User: Which surface of the Triticeae stress-response A/B barrel domain-containing protein does this nanobody cover?

Target: MAEFKHLCMAKFKEGVVVEDIIQELTKLAAELDTVKYFGWGKDVLNQEALTQGFTHVFVMTFASAEDLAACMGHEKHTAFAATFMAALDKVVVMDFPLVFVKPAPPLA

Starting nanobody: QLQLVESGGGLVQAGGSLRLSCTASGSIDAAGWFRQGPGKEREFVAYINLRGGGHAYADSVKGRFTISRDNAKNTLYLQMNSLKSEDTAVYYCAALLGDPSNNVVWGKGTRVTVSS

A model of the two together, with the target as the first chain:
Amino acid sequence: MAEFKHLCMAKFKEGVVVEDIIQELTKLAAELDTVKYFGWGKDVLNQEALTQGFTHVFVMTFASAEDLAACMGHEKHTAFAATFMAALDKVVVMDFPLVFVKPAPPLA
Amino acid sequence: QLQLVESGGGLVQAGGSLRLSCTASGSIDAAGWFRQGPGKEREFVAYINLRGGGHAYADSVKGRFTISRDNAKNTLYLQMNSLKSEDTAVYYCAALLGDPSNNVVWGKGTRVTVSS
């Protein structure tokens, strides 16, 4: 059974208070029962040719494709998505089943 | 080159209706309407996500405004009913277009004036 990921890479408009957006998204993720895990990170390479100008990555994890679809259609998520889109210069979104190929060693 | 063109704005009496249109140069993945009233910051009005099928509205417009789309025409609509003087604003559409640009594109806006 694969975990399903909703990945978003973002370049924010100049002047956006990104911490406020992250706090709002963190609250949303905690309120939505379908979200198994939520994490985010800021790029540390600072090499624009490699990052294409994107600065932040956000990842939600779901137990199934059905849970992902339910989250994307949820009114609270949709309302947040509008605020998020308005804060962006550009964005990439990918939904995919994660394939694990190097799991933790099993216990004896 | 990605473009959004708004139309349908104008002068209308309070209680009246208008339909705004936003035509994109390509397919629309997600889109919304925003507005900026005199002396105010731009605010969210309505949003549609075509990947998940979700809609959202600002509390101030729920029950009065409806966002919709015509994919064949790459066009987003905002049906505005029961208009109030506080709805007076320049209305902007913004969209994530379904091409490799990854940009969020904004239109130039269309003015709506609601007279009492």

Advisor: It covers a helical patch around target Ala82 and Met85, plus a neighboring strand containing Asp89 and Val91. All structures here are computed, so every effect on binding is a prediction, not a measurement. Nanobody numbering is sequential.

User: Would H55F/L96P/N103F strengthen the nanobody's predicted grip?

Advisor: No, it greatly weakens the predicted grip, leaving no reliable pose. Binder Leu96 rests against target Val91, while binder His55 and Asn103 only graze the surface. Proline may distort the binding loop, though its effect is not isolated.

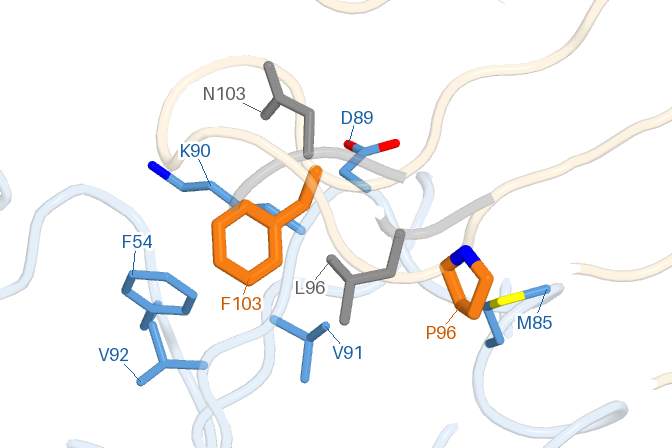
N103F and L96P are overlaid on the parent pose near target Lys90 and Val91, with old side chains gray, new ones orange and target residues blue. Each close-up shows one of several predicted models, with close polar atoms joined by dashes; a bond that most other predictions lack is treated as absent in the text.

User: True or false: A30F/A31N/N103G should favor binding over the parent sequence.

Advisor: False; predicted binding is far worse. Both binder alanines brush target Met85, so larger replacements might crowd it, while glycine could loosen the loop. The mutant's placement is uncertain.

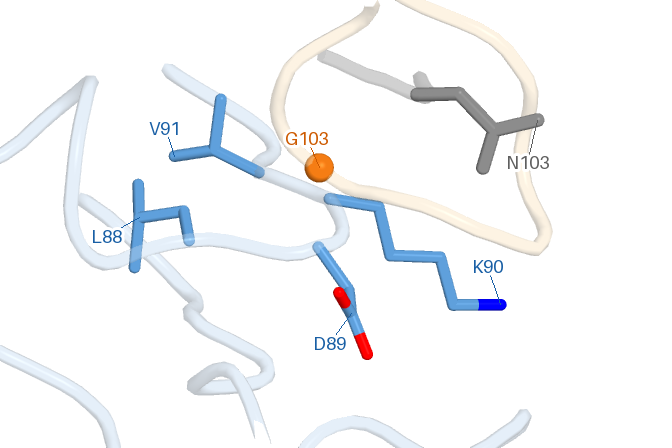
N103G is overlaid on the parent pose near target Asp89 and Lys90.

User: Which is predicted to bind more tightly, G32Y/G52Y or the parent sequence?

Advisor: The parent, by far. Binder Gly32 skims target Met85, and binder Gly52 has no lasting contact. The mutant docks unreliably, perhaps because one or both rings lack room.

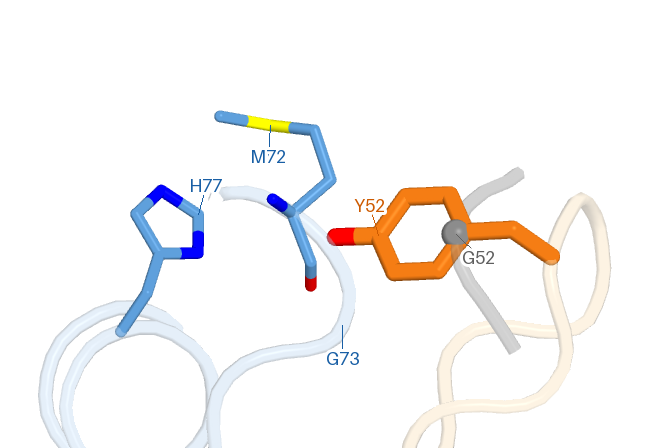
G52Y is overlaid on the parent pose near target Met72 and Gly73.

User: Would A31M/Y47M tighten modeled binding?

Advisor: No, modeled binding weakens, with no dependable pose. Binder Ala31 only grazes target Met85, but binder Tyr47 spans target Thr78, Ala81, Ala82 and Met85. Flexible methionine may cover that surface less well than a flat ring.

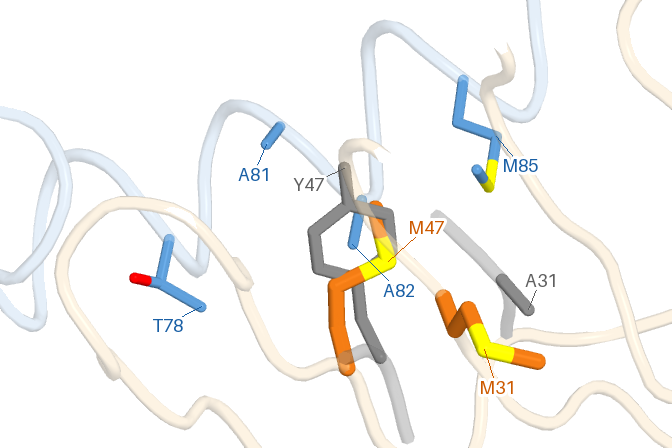
Y47M and A31M appear beside target Thr78, Ala82 and Met85.

User: True or false: Y47M/A56L/L96Y should favor binding.

Advisor: False; it is predicted to strongly disfavor binding. Besides losing the Tyr47 ring, the binder gains bulk where its Ala56 meets target Thr78 and Ala79, and its Leu96 meets target Val91. Crowding is plausible, but the new contacts are unresolved.

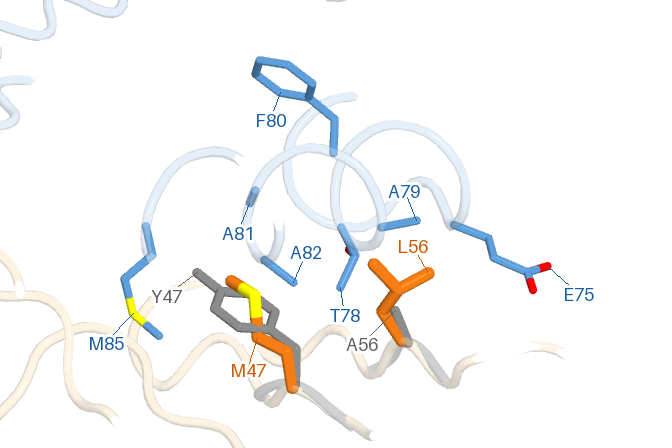
Y47M and A56L are overlaid on the parent pose near target Thr78 and Ala79.

User: Compare A94Y with the parent sequence: which should bind more tightly?

Advisor: The parent, by a wide predicted margin. Binder Ala94 lightly touches target Met85. Tyrosine yields no trustworthy pose, suggesting that these surroundings accommodate it poorly.

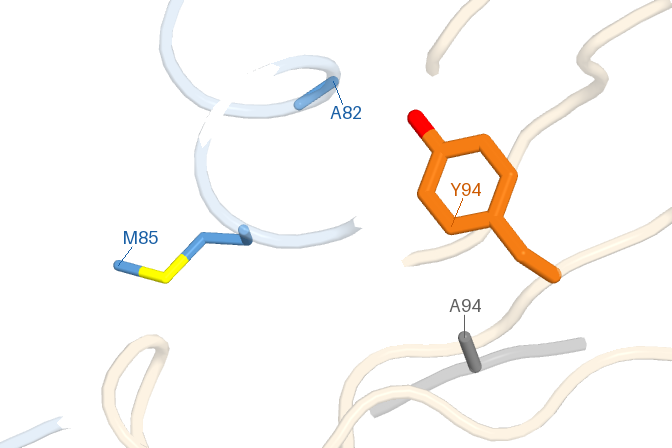
A94Y appears beside target Ala82 and Met85.

User: Would Y47E/V104I strengthen the predicted grip?

Advisor: No, the predicted grip is much weaker and the pose unclear. Glutamate brings charge to a largely nonpolar patch. Isoleucine might disturb the fit of binder Val104, which contacts target Met85 and Leu88 and forms a backbone hydrogen bond with target Asp89.

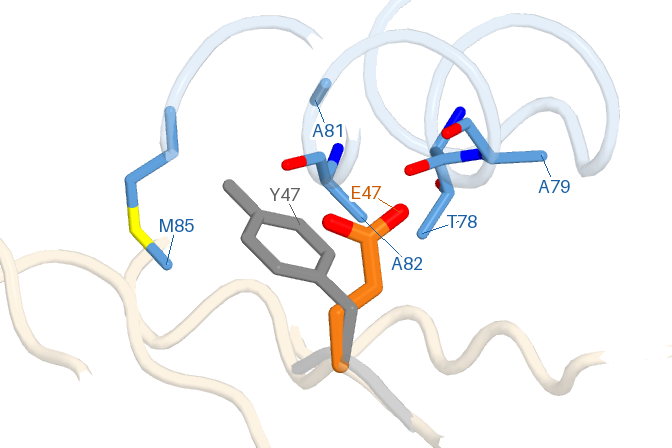
Y47E is overlaid on the parent pose near target Ala82 and Met85.

User: True or false: A30L/Y47R should favor binding.

Advisor: False; computed binding falls sharply, without a settled pose. Leucine enlarges binder Ala30 beside target Met85, while arginine replaces the helix-covering ring with a charged chain that is probably costly to bury.

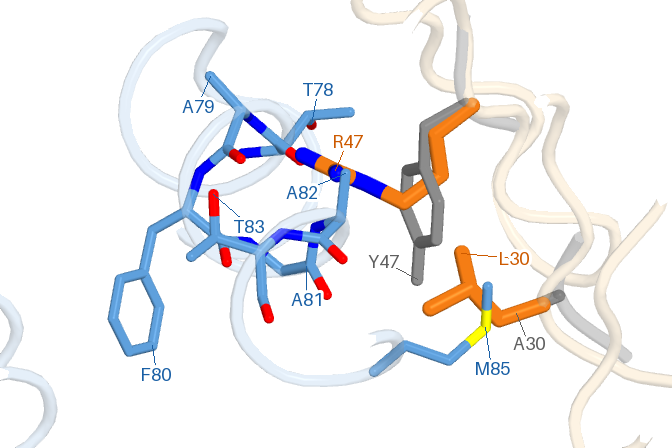
Y47R and A30L are overlaid on the parent pose near target Ala82 and Met85.

User: Which should bind more tightly, A31G/L96M/N102G or the parent sequence?

Advisor: The mutant is predicted to, and it becomes the parent sequence. Binder Met96 keeps leucine's contact with target Val91 and also reaches target Met85. Binder Gly102 loses asparagine's packing against target Val92 but retains the backbone hydrogen bond to target Val91, and binder Gly31 still grazes target Met85. Broader nonpolar contact may help, though no single mutation can be credited.

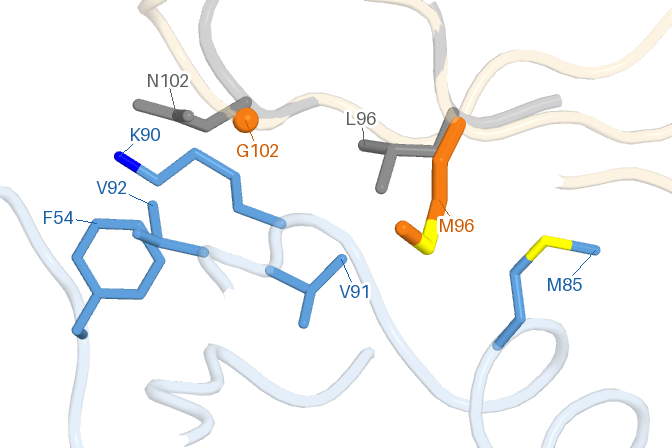
N102G and L96M appear beside target Met85, Val91 and Val92.

User: Would G52N/G102V tighten modeled binding?

Advisor: No, modeled binding is far weaker, with uncertain docking. Binder Gly52 skims target Ala69 and Gly73, while binder Gly102 bonds to target Val91. Branched valine may resist a backbone shape that glycine and asparagine allow.

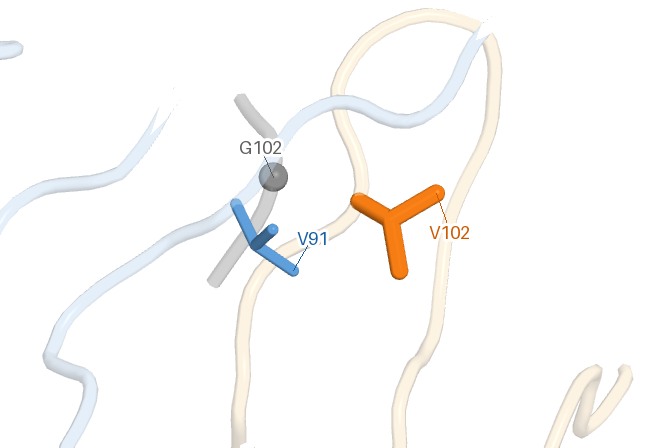
G102V appears beside target Val91.

User: True or false: A94Y should favor binding in the current parent sequence.

Advisor: True; predicted binding improves, and the mutation is kept. Where alanine only brushes target Met85, binder Tyr94 lies against target Met85 and Ala86 and hydrogen-bonds to the backbone of target Ala82. Binder Ala30 gains packing against target Met85, although binder Phe34 loses target Ala82 and Met85, and binder Lys62 loses its salt bridge to target Glu75. Only A31G/L96M/N102G separates this from the earlier A94Y mutant, so that background may let the ring fit.

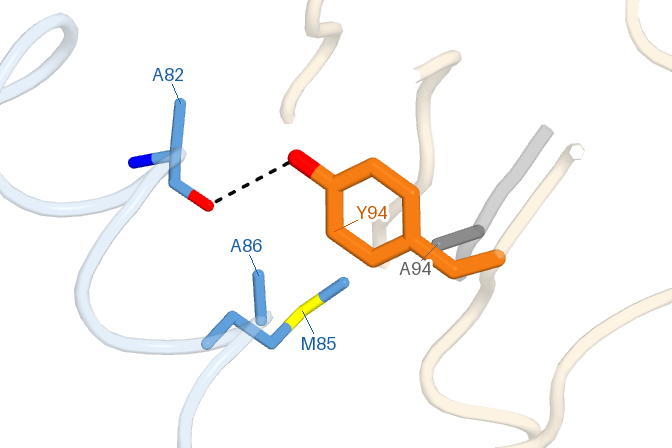
A94Y appears beside target Ala82, Met85 and Ala86.

User: Compare Y47P/A95Y/V104I with the parent sequence: which should hold tighter?

Advisor: Predictions strongly favor the parent. The mutations remove the binder's Tyr47 ring and enlarge its Ala95 and Val104, all near target Met85. Lost packing and crowding are both possible, but no clear pose emerges.

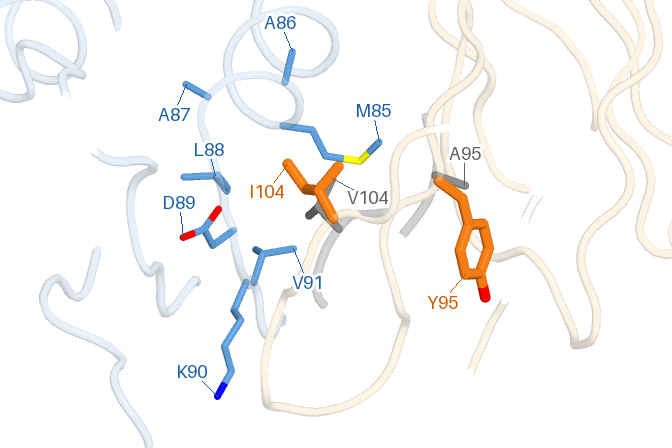
V104I and A95Y are overlaid on the parent pose near target Met85 and Leu88.

User: Would M96V/S101D strengthen the predicted grip?

Advisor: No, predicted binding drops steeply, and placement is unreliable. Valine may be too short to bridge target Met85 and Val91 as binder Met96 does. Binder Ser101 grazes target Lys90, but a negative charge there brings no evident rescue.

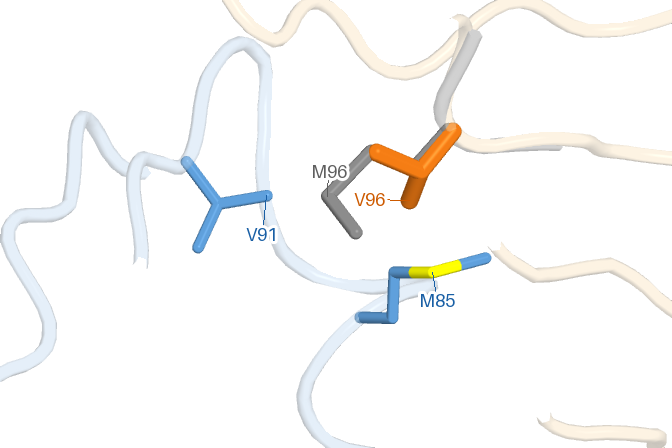
M96V is overlaid on the parent pose near target Met85 and Val91.

User: True or false: M96L/L97A should favor binding.

Advisor: True; modeled binding improves, and both mutations join the parent sequence. Binder Leu96 touches target Met85 and Val91 just as methionine does, and neither Leu97 nor Ala97 steadily contacts the target. The contacts do not explain the gain.

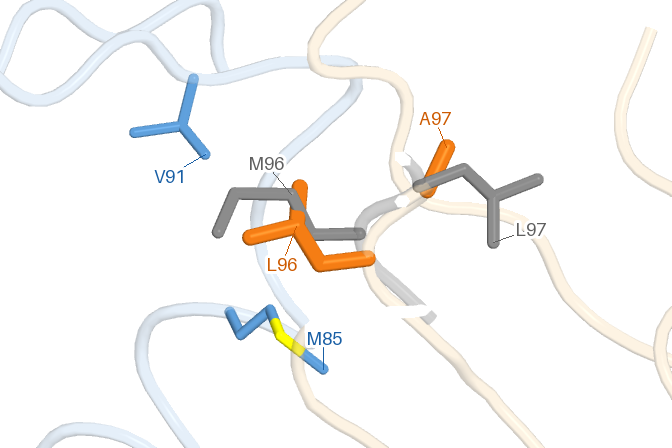
M96L and L97A appear with target Met85 and Val91.

User: Which should bind more tightly, Y47L/N103Y or the parent sequence?

Advisor: The parent, by a large computed margin. Binder Leu47 keeps target Ala82 and Met85 but loses Thr78. Binder Tyr103 leans on target Lys90, which asparagine only brushes. That addition may not offset the reduced helix coverage.

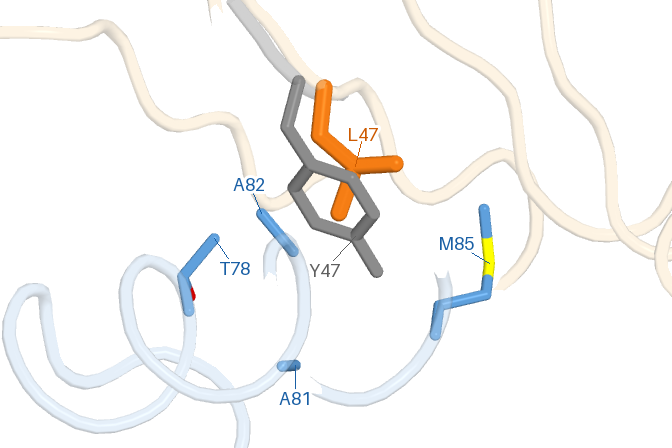
Y47L appears beside target Thr78, Ala82 and Met85.

User: Would D29V tighten modeled binding?

Advisor: No, modeled binding stays roughly level, so the parent sequence stands. Neither aspartate nor valine at binder position 29 makes lasting contact with the target.

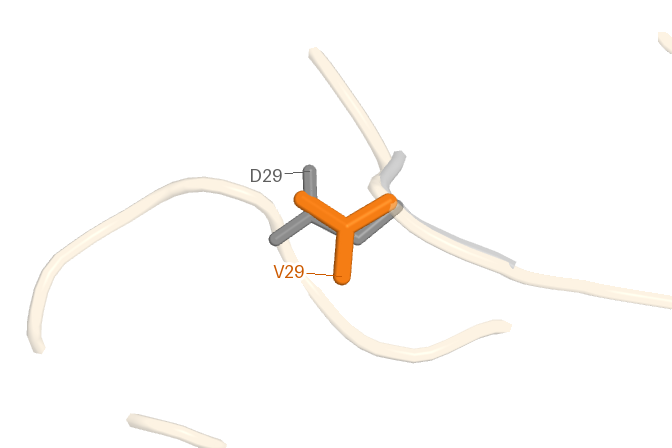
D29V appears with no target residue close enough to draw.

User: True or false: G54L/A56S/L96W should favor binding.

Advisor: False; expected binding is much poorer, with no convincing pose. Leucine adds bulk near target Thr78, serine adds polarity against target Thr78 and Ala79, and tryptophan may overfill the space by target Met85 and Val91.

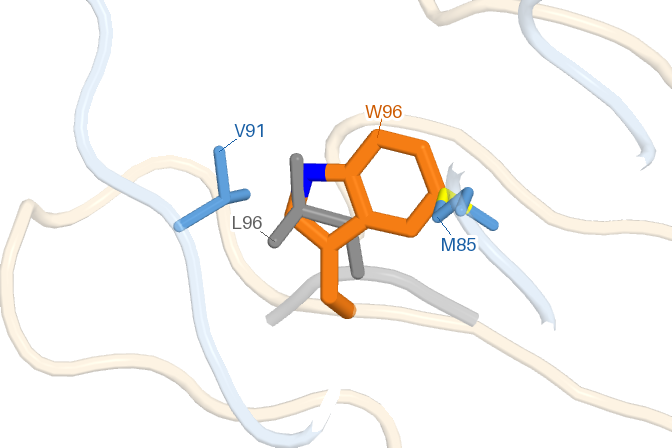
L96W is overlaid on the parent pose near target Met85 and Val91.

User: Compare Y47M/G102Y/V104S with the parent sequence: which should hold tighter?

Advisor: The parent is predicted to bind far better. The mutant loses the Tyr47 ring and changes both binder residues that hydrogen-bond to the target strand. It cannot be placed reliably, perhaps because helix and strand contacts suffer together.

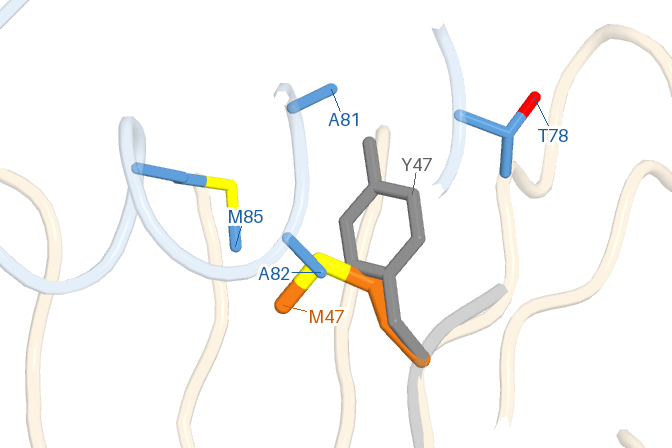
Y47M is overlaid on the parent pose near target Thr78 and Met85.

User: Would D29V/G52T strengthen the predicted grip?

Advisor: Yes, the predicted grip strengthens, and both mutations are kept. Binder position 29 still lacks steady contact, while binder Thr52, unlike glycine, grazes target Met72. Since D29V alone looks neutral, G52T probably matters, though so light a touch hardly explains the gain.

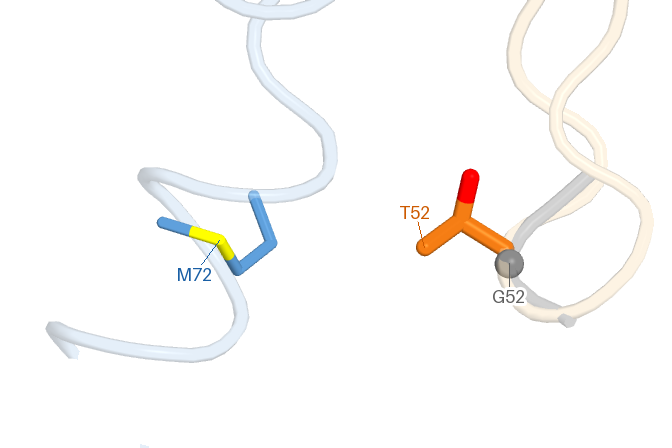
G52T appears beside target Met72.

User: Which design ranks highest overall?

Advisor: The one carrying D29V/A31G/G52T/A94Y/L97A/N102G, predicted to bind far better than the start: QLQLVESGGGLVQAGGSLRLSCTASGSIVAGGWFRQGPGKEREFVAYINLRTGGHAYADSVKGRFTISRDNAKNTLYLQMNSLKSEDTAVYYCYALAGDPSGNVVWGKGTRVTVSS

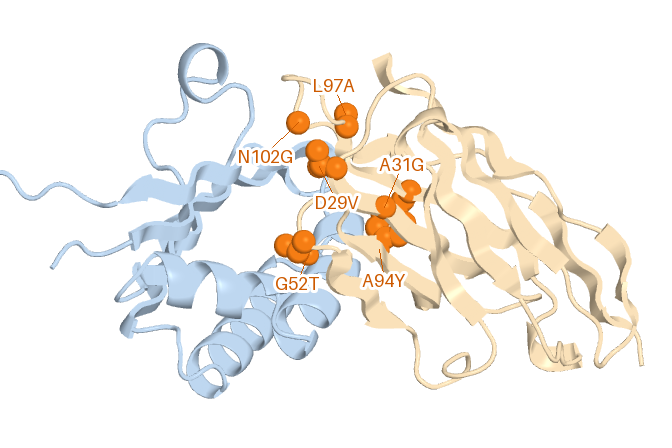
The whole complex shows the target in pale blue and the binder in pale orange, with side chains that differ from the start as orange spheres.

User: What does this target want from a binder?

Advisor: The predictions favor nonpolar coverage around target Ala82, Met85 and Ala86. The binder supplies aromatic rings at Phe34, Phe44, Tyr47 and Trp106, with small side chains at Ala30 and Ala56. Its Tyr94 adds packing and a hydrogen bond, but is favored only with the changes around it. Leucine or methionine at binder position 96 bridges target Met85 and Val91, while binder Gly102 and Val104 hold the target strand through backbone hydrogen bonds.

The predictions disfavor mutants that replace binder Tyr47 or Val104, enlarge its Ala30 or Ala56, or put proline, valine or an aromatic ring at its position 96. Those cautions come from combined mutations, so individual blame remains uncertain.